Client: The target is a NosL family protein: MLTRRRLLIGLGVASLISVTGCGRRDESDLSCSPSPIDSGHDCAVCGMFVSHHPGPKGQVCLRHNRGQLNFCSTRDLFAWLLQPEASAQVAAVYVHDMAKTDWASPSDSAFIDAKSAYFVVGHGRTGAMGATLAPFGQLADAEAFVAEHGGRVLSYSDIDLDTLQNL

The starting binder is a nanobody: EVQLVESGGGLVQPGRSLTLSCAASGFNASTLSTGWYRQAPGKQRELVAAIFWGFAEYADSVKGRFTISRDNAKNSIYLQMNSLRPEDTALYYCARRDLFDASKASVWGQGTQVTVSS

Folding the sequences together gives this model.
Amino acid sequence: MLTRRRLLIGLGVASLISVTGCGRRDESDLSCSPSPIDSGHDCAVCGMFVSHHPGPKGQVCLRHNRGQLNFCSTRDLFAWLLQPEASAQVAAVYVHDMAKTDWASPSDSAFIDAKSAYFVVGHGRTGAMGATLAPFGQLADAEAFVAEHGGRVLSYSDIDLDTLQNL
Amino acid sequence: EVQLVESGGGLVQPGRSLTLSCAASGFNASTLSTGWYRQAPGKQRELVAAIFWGFAEYADSVKGRFTISRDNAKNSIYLQMNSLRPEDTALYYCARRDLFDASKASVWGQGTQVTVSS
């Protein structure tokens, strides 16, 4: 009885200070930032070495300091993200801004927040798993990619299972 | 409550055919690597076939005889087993790759028995 109530009050009372900045105080996520993908990291979905393949990569920062998962393609990233048991585990999502790096060997310095990115689908370029989503930090860059390679622009929240199945 | 449920096992004569079905619930089987494994008595579990995206892989022992396929609308995968042999006798499992360690399968069905004998 004592321990149960004290634990809940402890977490709840941290919010005495939380009458402001409410969206910024998920303490399990305080250290999330993009991290480099080295040659030994494998894809969380397919198991291939991530850096050995062209096209944009994905990264997920897990809640509760459980580390990060790396994805050889944005197709595999969203396949993972759209699984029902994944959403509760995610603190942050990163993708390469393809306006800031090359397709053949993307630089991890190009990682941006996936939730604010623009994604081109149905385009003619291929990544590690074939057809893929091309992310951009700016809408104008996504539109320029469409003009050159085809496809259409989606936001992060527009990407669903049907999107992935029809790439 | 991620689940895989196998069906379609049974007793068949050598040279005959059988289709196994695996119904997935609680996850999207079309977008993750899902496959068939088998375990004969006293042996280690072995991969038979796997499918993800547009790719299929087969164990050498079943190539040309078995075909894996998927029905996205039913969230199901199938194993068509042709030209069955006594050595195909095993408990057949449907399994999905682990979400956190792609070197493993972590969601397993309960299995469906296939027995090939005359």

Where do they meet?

Consultant: Numbering each chain sequentially, not by an antibody scheme, the site spans target helix residues around Asp76, Trp80 and Leu161, and loops around Val45, Glu85 and Met129. All three of the binder's CDR loops take part. Every structure and outcome here is computed rather than measured.

Client: What does swapping binder Leu99 to Pro in CDR3 do?

Consultant: The modelled interface deteriorates sharply, so the start remains our baseline. Leucine lies against target Trp80, Gln83 and Glu85, and its backbone hydrogen-bonds to Trp80. The proline variant has no reliable pose, perhaps because it fills that space poorly.

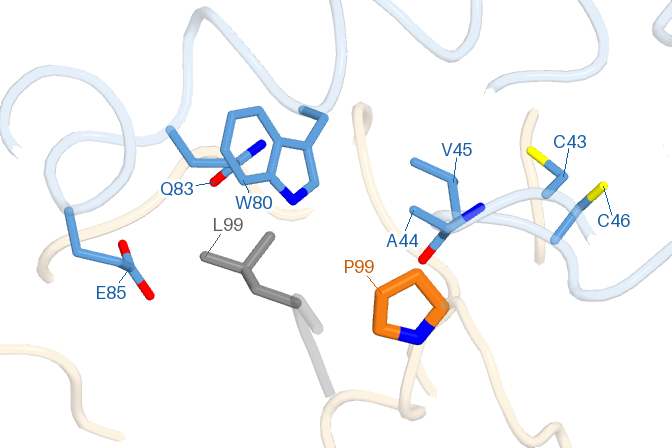
Binder Leu99 to Pro, overlaid on the baseline pose near target Trp80, Gln83 and Glu85, with the old side chain gray, the new orange and target residues blue. Each close-up shows one of several predicted models, with close polar atoms joined by dashes; some don't hold up in repeat predictions, and the text doesn't count them.

Client: And Ser30 to Pro in CDR1 with Phe55 to Leu in CDR2?

Consultant: A large deterioration. Ser30 hydrogen-bonds to target Gln165 and Phe55 rests on target Met129, but the variant cannot be placed confidently. Either swap could be responsible.

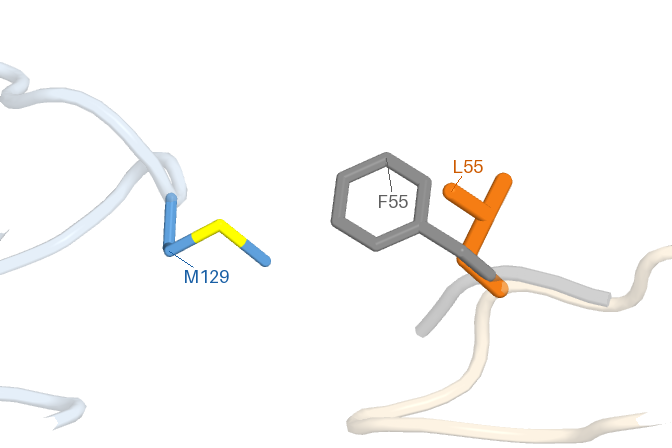
Binder Phe55 to Leu, overlaid on the baseline pose beside target Met129.

Client: What about Arg97 to Thr in CDR3?

Consultant: The modelled interface deteriorates badly. Arginine hydrogen-bonds to the backbone of target Val45. Threonine may lack the reach, though there is no dependable pose to confirm that.

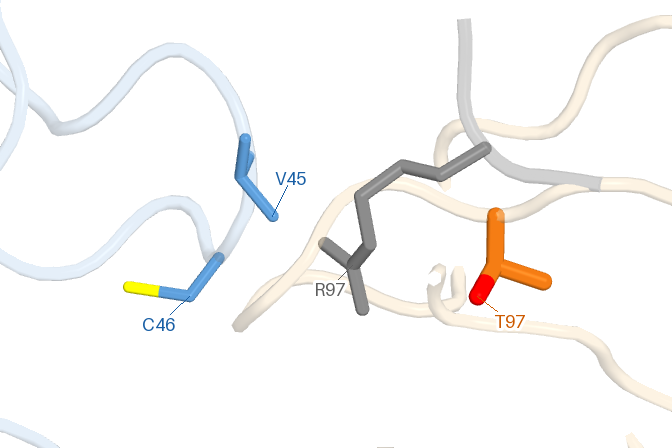
Binder Arg97 to Thr, overlaid on the baseline pose near target Val45 and Cys46.

Client: How does Thr31 to Leu in CDR1 fare?

Consultant: It improves the modelled interface and becomes the baseline. Threonine touches target Ala79 and Leu161 and hydrogen-bonds to Gln83. Leucine gives up that bond but adds target Leu82 and Leu164, suggesting this hydrophobic patch prefers a larger nonpolar partner.

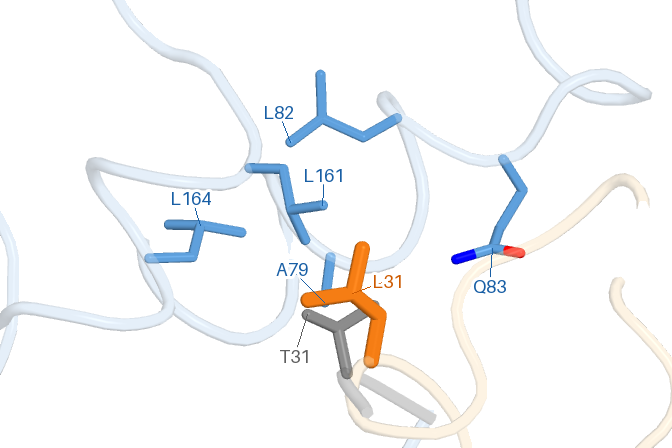
Binder Thr31 to Leu among target Ala79, Leu82, Gln83, Leu161 and Leu164.

Client: Suppose a round combines Ser30 to Tyr and Leu99 to Tyr?

Consultant: The modelled interface deteriorates, so neither stays. Tyr30 trades the hydrogen bond to target Gln165 for bonds to Arg75 and the Leu164 backbone. Tyr99 adds bonds to the target backbone at Trp80 and Ala86. However, binder Phe27 and Leu32 lose their packing against target Pro84 and Val45, respectively. Accommodating the rings may cost more than the new bonds return.

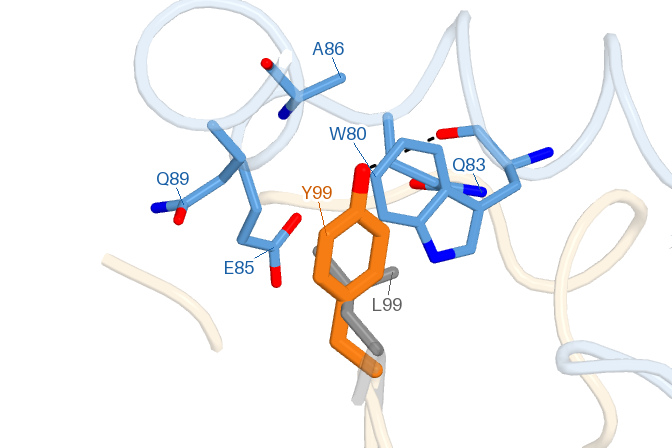
Binder Leu99 to Tyr beside target Trp80, Gln83, Glu85 and Ala86.

Client: And Leu99 to Thr alone?

Consultant: The deterioration is severe, leaving no trustworthy pose. A short, polar side chain probably cannot replace leucine's nonpolar surface against target Trp80.

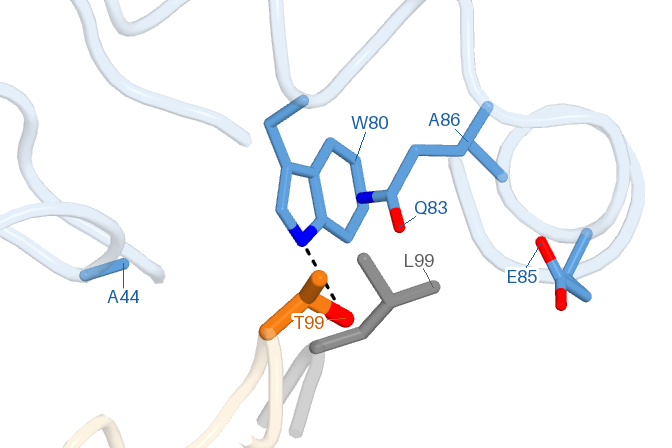
Binder Leu99 to Thr near target Trp80, Gln83 and Glu85.

Client: What happens with Phe52 to His in CDR2?

Consultant: The modelled interface improves, and His52 joins the baseline. Phenylalanine sits against target Val45, Cys46 and Met129, whereas histidine touches and hydrogen-bonds to target Asp76. A polar ring plausibly suits that acidic neighbor. Binder Arg97 also gains a bond to the target Cys46 backbone.

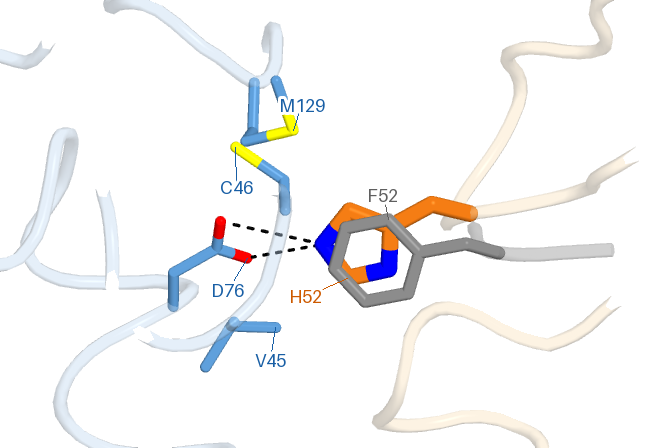
Binder Phe52 to His with target Val45, Cys46, Asp76 and Met129.

Client: What about Arg96 to Val with Ala102 to Trp, both in CDR3?

Consultant: Together they make the modelled interface deteriorate greatly. The Arg96 salt bridge to target Glu85 disappears, and valine finds no lasting partner. Ala102 touches target Ala44, but Trp102 meets Leu82, Gln83, Pro84 and Leu161, with the binder docked differently. Lost charge, added bulk or both could drive that shift.

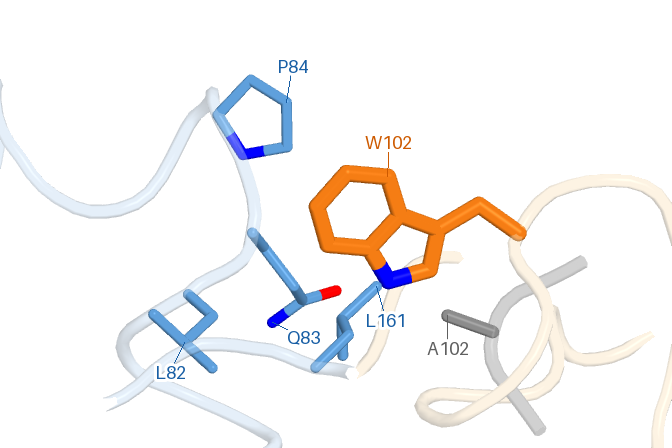
Binder Ala102 to Trp near target Leu82, Gln83, Pro84 and Leu161, with the old binder overlaid on the new pose.

Client: And Phe27 to Gly in CDR1?

Consultant: A steep deterioration, with no credible placement. Phe27 only grazes target Gln83, so contacts don't explain it. The ring may support its own loop, which glycine would loosen.

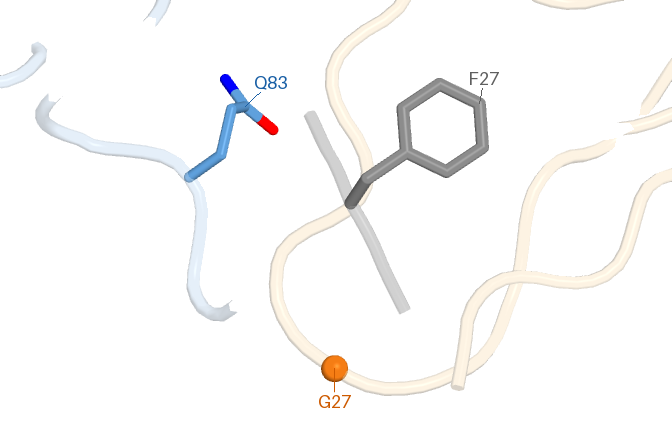
Binder Phe27 to Gly, overlaid on the baseline pose beside target Gln83.

Client: How does Leu99 to Pro do on the current baseline?

Consultant: Again the modelled interface deteriorates sharply. Proline keeps both the backbone hydrogen bond and the packing with target Trp80, but loses Gln83 and Glu85. That points to leucine's wider coverage as the missing piece.

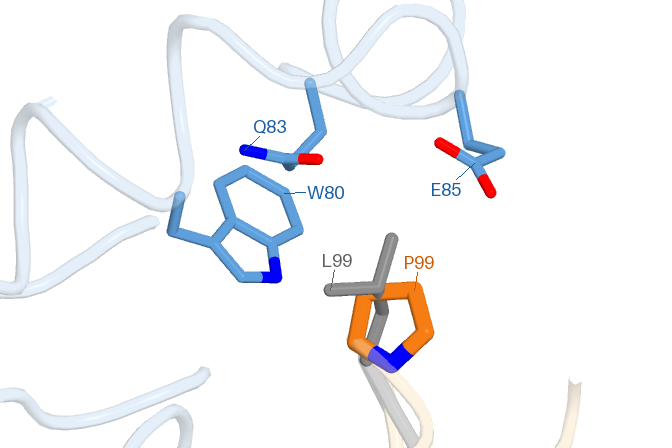
Binder Leu99 to Pro with target Trp80, Gln83 and Glu85.

Client: What of Thr34 to Ile in CDR1 with Ala102 to Pro?

Consultant: This round improves the modelled interface greatly, and both swaps enter the baseline. Pro102 keeps target Ala44 and adds Leu69, while position 34 has no consistent target contact before or after. Binder Asn28, Leu32 and Phe100 gain contacts, although Arg97 loses its bonds to the target backbone. Proline might stiffen CDR3 and isoleucine might steady the fold, but their contributions can't be separated.

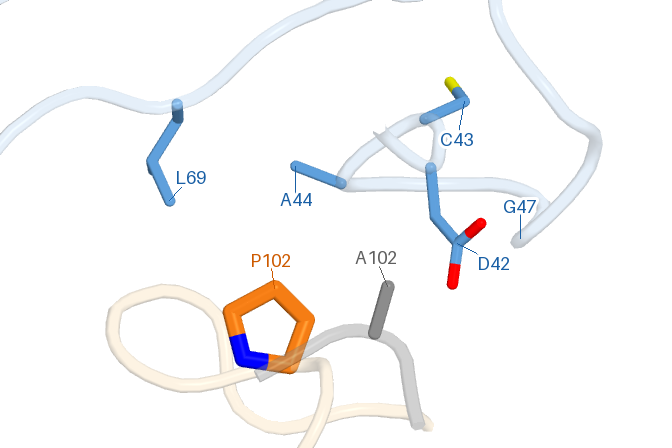
Binder Ala102 to Pro near target Ala44, Gly47 and Leu69.

Client: And Phe55 to Trp?

Consultant: The modelled interface deteriorates, so Phe55 stays. The larger ring meets target Met48 instead of Met129, and binder His52 and Trp53 both lose their hydrogen bonds to target Asp76. The extra bulk seems to unsettle CDR2.

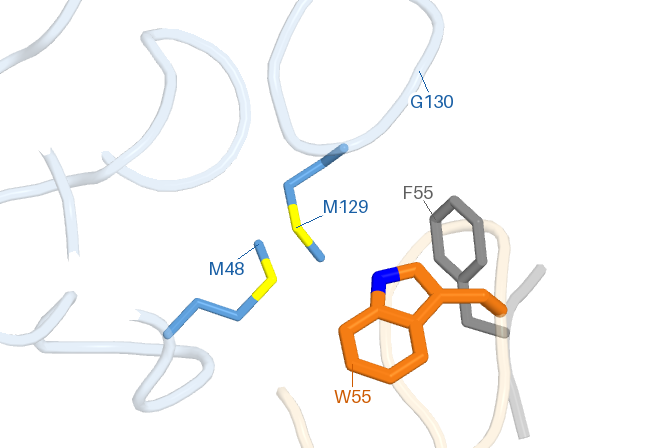
Binder Phe55 to Trp with target Met48, Met129 and Gly130.

Client: What does Asn28 to Asp in CDR1 do?

Consultant: It brings a deterioration. Asn28 hydrogen-bonds through its backbone to target Gln83, while aspartate merely brushes Gln83 and Leu161. Since the lost bond belongs to the backbone, the new charge may act by shifting the loop.

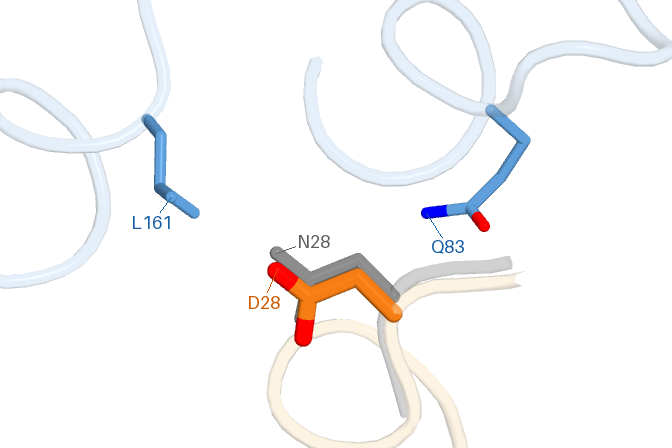
Binder Asn28 to Asp beside target Gln83 and Leu161.

Client: How about Gly26 to Ala with Ser33 to Asn, both in CDR1?

Consultant: The modelled interface deteriorates heavily, and no reliable pose emerges. Gly26 makes only glancing contact with target Pro84, as Ser33 does with target Val45 and Cys46, so the contacts leave this unexplained.

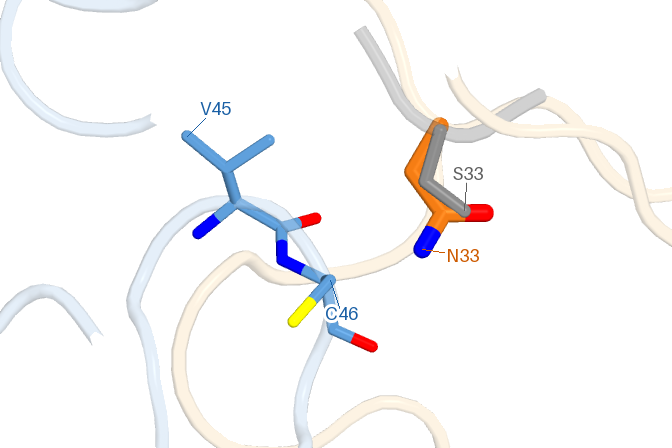
Binder Ser33 to Asn, overlaid on the baseline pose near target Val45 and Cys46.

Client: And Gly26 to Glu with Leu99 to Gly?

Consultant: Another large deterioration, without a dependable pose. Glycine at 99 removes the side chain covering target Trp80, Gln83 and Glu85, which is a likely cost, but a glutamate near target Pro84 could contribute too.

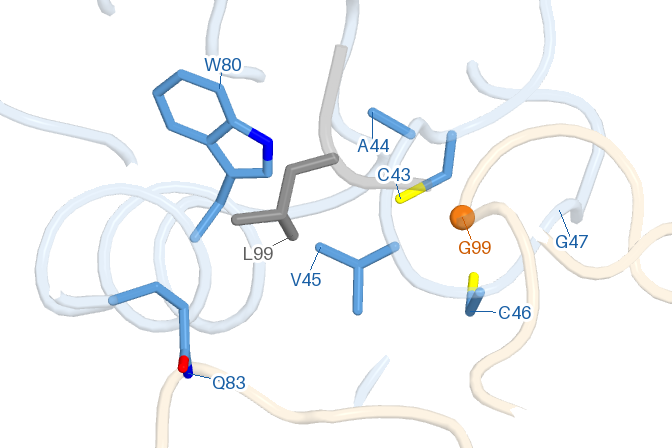
Binder Leu99 to Gly, overlaid on the baseline pose near target Val45, Trp80 and Gln83.

Client: Which design ranks highest overall?

Consultant: The one carrying Thr31 to Leu, Thr34 to Ile, Phe52 to His and Ala102 to Pro: EVQLVESGGGLVQPGRSLTLSCAASGFNASLLSIGWYRQAPGKQRELVAAIHWGFAEYADSVKGRFTISRDNAKNSIYLQMNSLRPEDTALYYCARRDLFDPSKASVWGQGTQVTVSS

Its modelled interface is greatly improved over the start and is predicted with confidence.

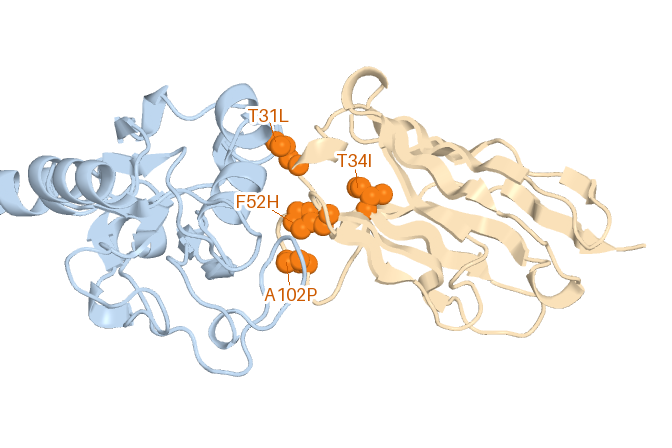
The final complex, with the target pale blue, the binder pale orange and side chains that differ from the start as orange spheres.

Client: So what does this target want from a binder?

Consultant: The predictions favor well-fitted nonpolar side chains with a few polar anchors. In CDR1, that means leucine at 31 against target Ala79, Leu161 and Leu164, and Asn28 with its backbone bond to target Gln83. In CDR2, His52 and Trp53 offer hydrogen-bonding rings to target Asp76, while Phe55 covers target Met129.

In CDR3, Leu99 and Phe100 lie against target Trp80, and the positive Arg96 pairs with target Glu85. Pro102, against target Ala44 and Leu69, is favored in combination with Ile34.

The predictions argue against replacing binder Leu99, enlarging Phe55 to tryptophan, putting aspartate at 28 or trimming Phe27 and Arg97, even though those two make little contact in the final model. Nor do they reward extra hydrogen bonds automatically: the fit of the surrounding loops appears to matter too.